# Editing a minibinder against a DUF6429 family protein

The starting design was a 91-residue minibinder that laid its third and fourth helices against its target, a DUF6429 family protein from Gammaproteobacteria.

Target sequence: MEIDEEKIDEAILALLYLTLHDGDRAWKSFDWDAMNRLHEKGFIGNPVGKAKSVLLTENGLRESERLLQKLFAKDS

Starting binder sequence: MSEEAMRRILSEAKALLDKVKKELKEEDVKELERLYEEGLKDEEKAREFLGSFLIILTNAAVKSGSAQLWADVPIHANIVMEFKKEAAASQ

The predicted pose of the binder on its target:
């Protein structure tokens, strides 16, 4: 089964919300290609580097929460 | 968080891990099982288990394109959401 890249990116952005700590930092070990695309789209800071976390931008925070509700939350 | 809630949540996640572990890398399963055991008595290790499993499961779904793994990602995501809800209620 092949899955749409955009849907992969949306799923991972939503799941980053579940790893949030220190306000706006998330764990960054998700699929590298998806993380790079999310950075190119302005949702997260640059995932390149040794840190185990990445910053979500203001847009990233807002969109990750929206997508978590839309795609994964049971109580819709 | 109460030990009862933590054990229940970890048990749900462990059952899912047992269901899917044949589709995961052996080294990842070994690490997750270690974190699970430590998480039974340490909330920070429980958080680490749940978060690491979320990443490992999701990455396995992306790499394989497996419909079954992609169906399991939301199941585990909801277990993680329940953990965060319980942890917040205890703060």
């Amino acid at each position: 089964m092949e899955i749409d890249e955009e849907k992969i990116d949306e799923a991972i952005l939503a799941l980053l919300y579940l790893t949030l700590h220190d306000g706006d930092r998330a764990w960054k070990s998700f699929d590298w290609d998806a993380m790079n695309r999310l950075h190119e789209k302005g949702f997260i800071g640059n995932p390149v580097g040794k840190a185990k976390s990445v910053l979500l931008t203001e847009n990233g925070l807002r969109e990750s929460e929206r997508l978590l509700q839309k795609l994964f939350a049971k109580d819709s | 968080m109460s030990e009862e809630a933590m054990r229940r949540i970890l048990s749900e996640a462990k059952a899912l891990l047992d269901k899917v572990k044949k589709e995961l890398k052996e080294e990842d399963v070994k690490e997750l099982e270690r974190l699970y055991e430590e998480g039974l008595k340490d909330e920070e290790k429980a958080r680490e288990f749940l978060g690491s499993f979320l990443i490992i499961l999701t990455n396995a779904a992306v790499k394989s394109g497996s419909a079954q793994l992609w169906a399991d990602v939301p199941i585990h995501a909801n277990i993680v959401m329940e953990f965060k809800k319980e942890a917040a209620a205890s703060q």

On helix 3, L54, I55, T58 and V62 covered a surface including target I8, L15, L18, W27 and F30. Helix 4 ran from A67 and W70, at the target's N-terminal region, past target F72 to M81 and K84, beside target L18. Binder N59 and N78 hydrogen-bonded to the target backbone.

All structures and outcomes here were computed, and none was checked by experiment. Each step edited the best binder so far, called the template.

## Step 1: V73->L + K84->I

With V73->L + K84->I in place, predicted binding rose. The longer L73 kept valine's contact with target F72 and also reached L15, while I84 replaced a charged side chain against target L18. Binder T58 gained target I12, and binder M81 gained target A73. Fuller hydrophobic packing probably helped, though neither edit could be credited alone. This variant became the template.

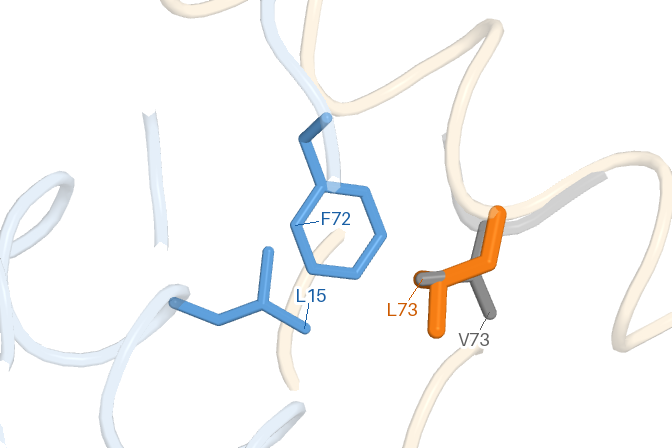
V73->L beside target L15 and F72, with the old side chain gray, the new one orange and target residues blue. Throughout, dashed lines are the polar contacts of just the one model drawn; some don't hold up in repeat predictions, and the text doesn't count them.

## Step 2: N59->H + L73->M

Under N59->H + L73->M, modelled binding was far worse, and the binder could not be placed reliably. N59 had hydrogen-bonded to the backbone of target S29 and D31, an arrangement a histidine ring may not reproduce. Methionine may also have disturbed the packing on target L15 and F72.

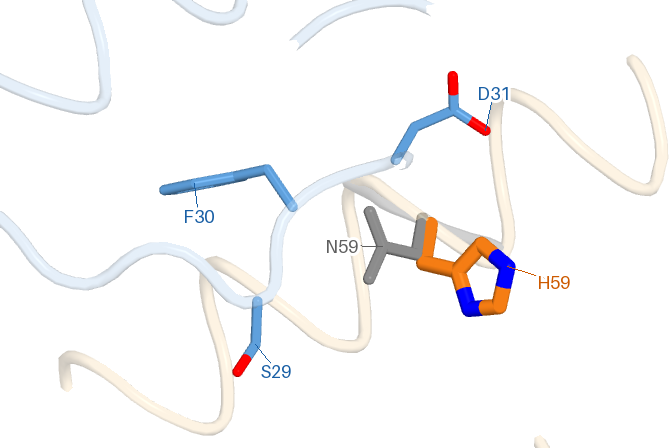
N59->H overlaid on the template's pose, near target S29, F30 and D31.

## Step 3: P74->N + M81->F

P74->N + M81->F left predicted affinity below the template's. N74 still touched target F72, as proline had. However, M81 had spanned target L18, L68, F72 and A73, whereas F81 met only L18, perhaps because a rigid ring could not follow methionine's path. Binder W70 also lost target M1, and binder L73 lost target F72.

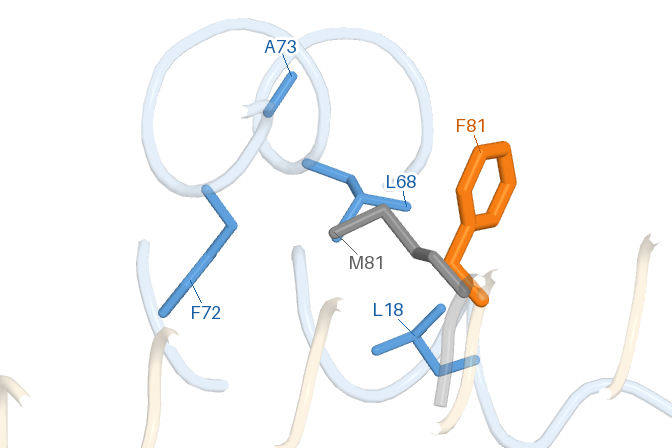
M81->F with target L18, L68, F72 and A73.

## Step 4: R47->N + N59->F

With R47->N + N59->F in place, computed binding fell sharply, and no dependable pose emerged. R47 had only grazed target L18, T19, L20 and W27. The likelier cause was therefore F59, whose side chain could not make asparagine's hydrogen bonds.

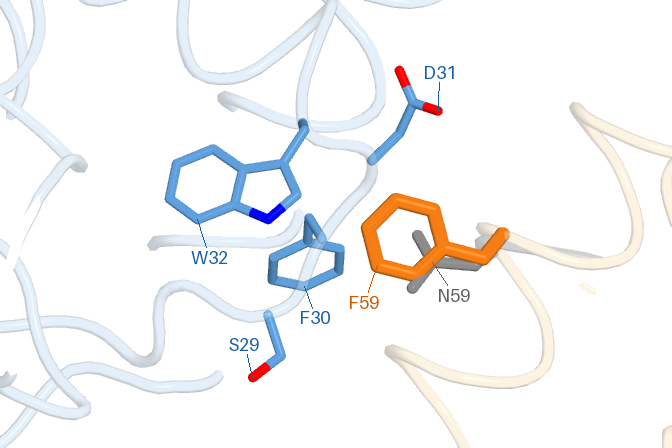
N59->F overlaid on the template's pose, beside target S29 through W32.

## Step 5: V62->K + G65->W

Under V62->K + G65->W, expected binding was much worse, and the binder's placement was uncertain. V62 had rested against target I8 and D31, while loop residue G65 had brushed target M1. Lysine may have crowded valine's site, or tryptophan may have strained a turn suited to glycine.

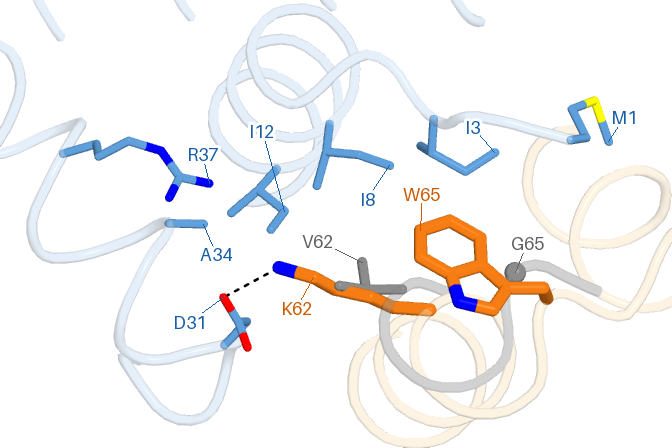
V62->K + G65->W with target residues including M1, I8 and D31.

## Step 6: S52->V + S66->W

Predicted affinity diminished after S52->V + S66->W. V52 settled against target W27, which serine had hardly reached. W66 found no stable partner where S66 had skimmed target M1, and binder W70 lost its own contact with M1. Disturbance around the loop may have outweighed the added packing.

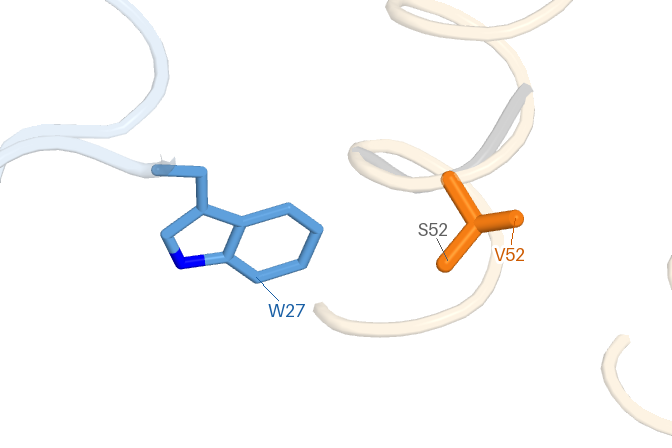
S52->V beside target W27.

## Step 7: G51->R + I55->V

With G51->R + I55->V in place, modelled binding rose. G51 had scarcely met target W27. R51 lay against target T19 and W27 and hydrogen-bonded to the backbone of L18 and L20, while the smaller V55 retained isoleucine's contacts with target W27, S29 and F30. Arginine's long stem and hydrogen-donating tip plausibly explained the gain, although that edit was never tried alone. Both edits joined the template.

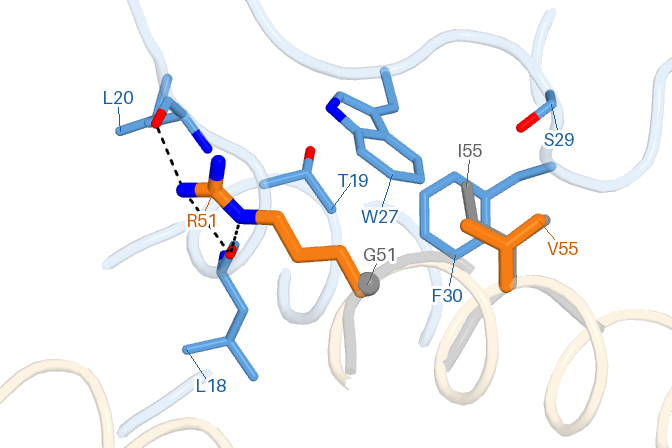
G51->R + I55->V with target L18, T19, L20, W27, S29 and F30.

## Step 8: L54->Y + M81->H

Under L54->Y + M81->H, predicted binding was far worse, and the pose shifted. L54 had lain on target L15 and L18, but Y54 met T19, W27 and S29. H81 kept only target L18, adding a hydrogen bond to its backbone. Binder R51 lost its hydrogen bonds and exchanged target T19 for K52, while binder R47 and L50 moved onto target W27. The more polar rings apparently fitted the leucine-rich patch poorly, and the new contacts did not compensate.

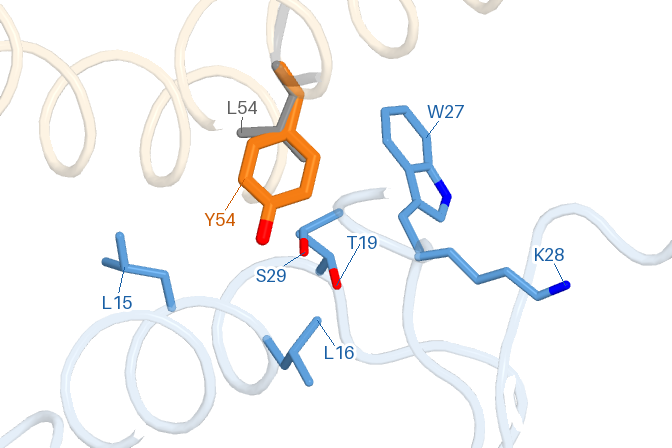
L54->Y near target L15, T19, W27 and S29, with the old binder overlaid on the new pose.

## Step 9: L54->M + A77->K

L54->M + A77->K greatly diminished computed affinity and left no trustworthy pose. A77 had sat against target F72, where a long, charged lysine would probably be hard to accommodate. Methionine might also have fitted target L15 and L18 less well than leucine.

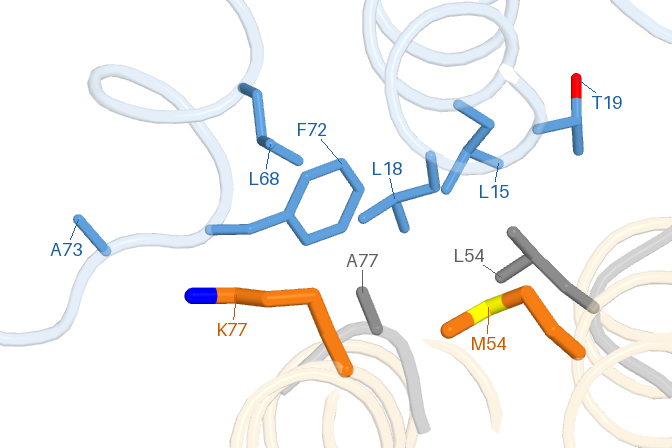
L54->M + A77->K with target residues including L15, L18 and F72.

## Step 10: S66->W + W70->A

With S66->W + W70->A in place, expected binding fell steeply, and the complex could not be modelled with confidence. S66 had no lasting contact in this template, but W70 had covered target I3, I8 and A11, a patch too broad for alanine. That loss probably mattered, though W66 had also accompanied the decline in step 6.

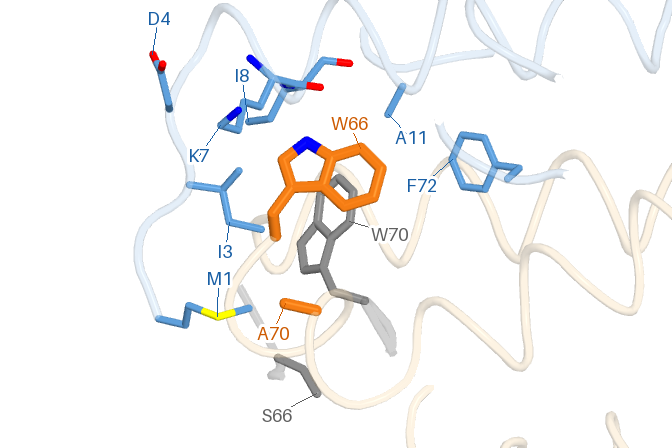
S66->W + W70->A overlaid on the template's pose, near target M1, I3, I8 and A11.

## Step 11: S52->N + N78->H

Under S52->N + N78->H, modelled binding was worse. In the template, N78 hydrogen-bonded to the backbone of target F72 and K74. H78 still touched K74 but made neither bond, and binder M81 lost target A73. Closer contact between N52 and target W27 apparently could not offset these losses.

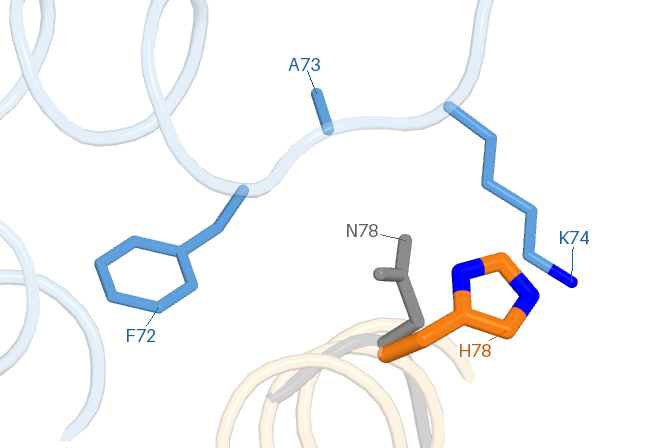
N78->H beside target F72, A73 and K74.

## Step 12: T58->I + N59->S

Predicted affinity dropped far below the template's after T58->I + N59->S, and the pose was unreliable. T58 had nestled among target I12, L15 and F30, where isoleucine may have been too bulky. Serine was possibly too short to bridge the backbone of target S29 and D31 as N59 had.

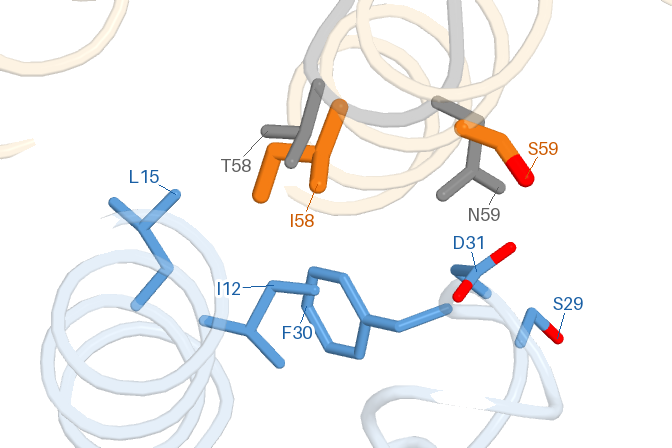
T58->I + N59->S with target I12, L15, S29, F30 and D31.

## Step 13: V55->Q + L73->W

With V55->Q + L73->W in place, computed binding fell heavily, with no convincing placement. Glutamine brought a polar amide where valine had met target W27, S29 and F30. Tryptophan may have overfilled leucine's space between target L15 and F72.

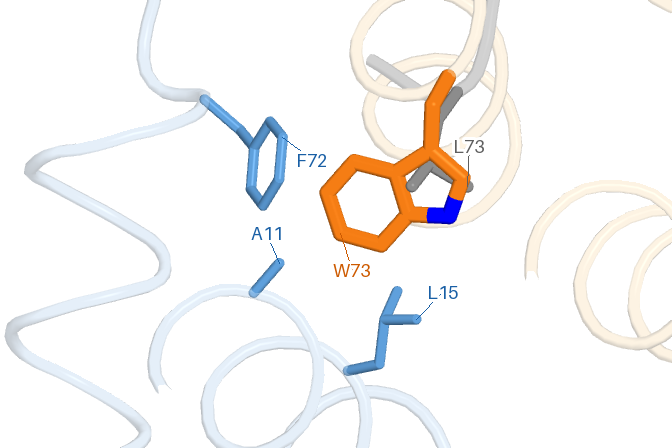
L73->W with target A11, L15 and F72.

## Step 14: M81->V + I84->A

Under M81->V + I84->A, expected binding was worse. V81 lost methionine's reach to target L68, F72 and A73 and merely brushed L18. A84 gave up isoleucine's contact with that same leucine. Both side chains stayed nonpolar but seemed too short.

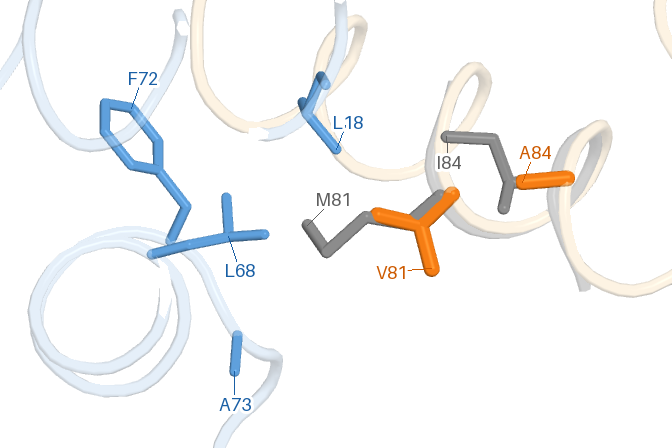
M81->V + I84->A with target L18, L68, F72 and A73.

## Step 15: E48->D + L73->G

E48->D + L73->G left predicted affinity greatly diminished. Either acid at position 48 only skimmed target W27, whereas G73 lost target L15 and nearly lost F72. Binder W70 and M81 also lost target A11 and A73, respectively. Glycine probably left a cavity and may have loosened helix 4.

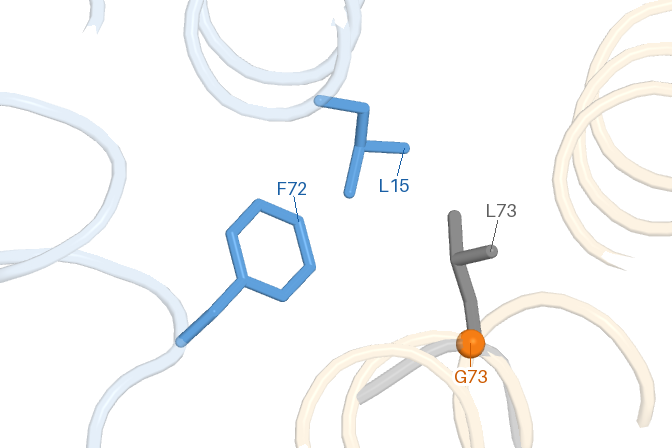
L73->G beside target L15 and F72.

## Step 16: S52->I + N78->Y

With S52->I + N78->Y in place, modelled binding fell sharply. I52 leaned on target W27 more than serine had. Y78 kept contact with target K74 but lost the backbone hydrogen bonds, and binder M81 again lost target A73. As in step 11, a ring seemed a poor substitute for the amide.

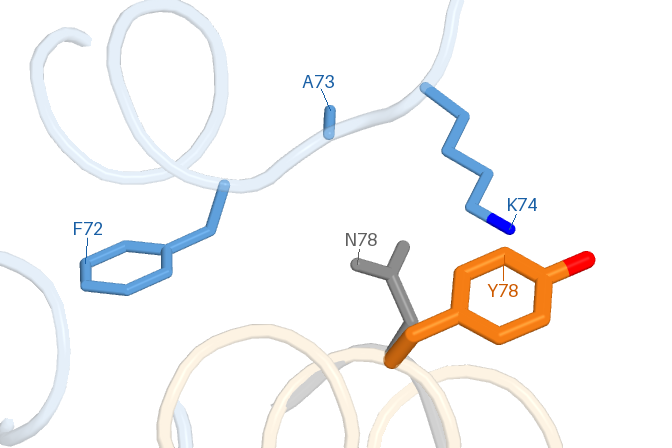
N78->Y beside target F72, A73 and K74.

## Step 17: L54->R + A67->V

Under L54->R + A67->V, predicted binding was far worse, and the pose was left in doubt. Arginine introduced a charge where leucine had met target L15 and L18. That seemed more damaging than enlarging A67 beside target M1, though the effects were not separated.

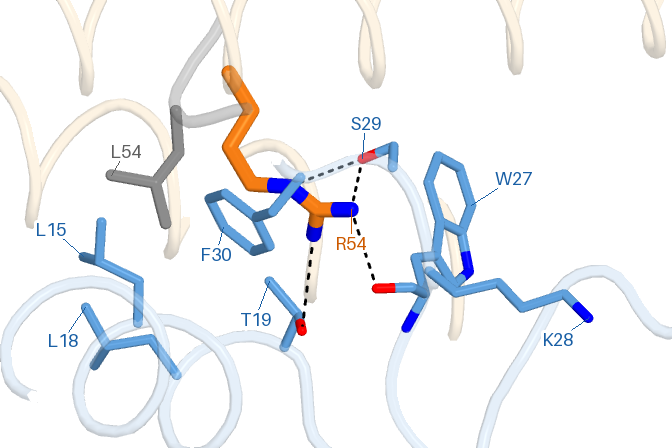
L54->R with target residues including L15, L18 and W27.

## The final design and what the target favors

The best design carried G51->R + I55->V + V73->L + K84->I, from steps 1 and 7. Its predicted binding was far better than the starting design's, and its interface was modelled with confidence.

Final binder sequence: MSEEAMRRILSEAKALLDKVKKELKEEDVKELERLYEEGLKDEEKAREFLRSFLVILTNAAVKSGSAQLWADLPIHANIVMEFIKEAAASQ

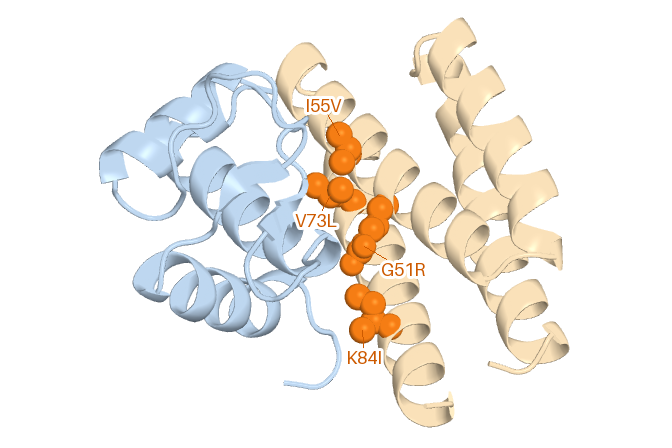
The final complex, with the target pale blue, the binder pale orange and side chains differing from the start as orange spheres.

The predictions favored closely fitted nonpolar side chains over target L15, L18 and F72: leucine at binder positions 54 and 73, a small A77, a flexible M81 and isoleucine at 84. Binder W70 covered the target's N-terminal patch, while compact V55, T58 and V62 lined the surface around target F30.

They also favored polar groups that reached the target backbone: binder R51 at target L18 and L20, binder N59 at target S29 and D31, and binder N78 at target F72 and K74.

They disfavored replacing either asparagine, putting charge at 54, 62 or 77, placing rings at 54, 73 or 81, and trimming the side chains at 70, 73, 81 or 84. Extra packing from position 52 never accompanied a gain. Because every step paired two edits, these preferences for individual positions remained inferences.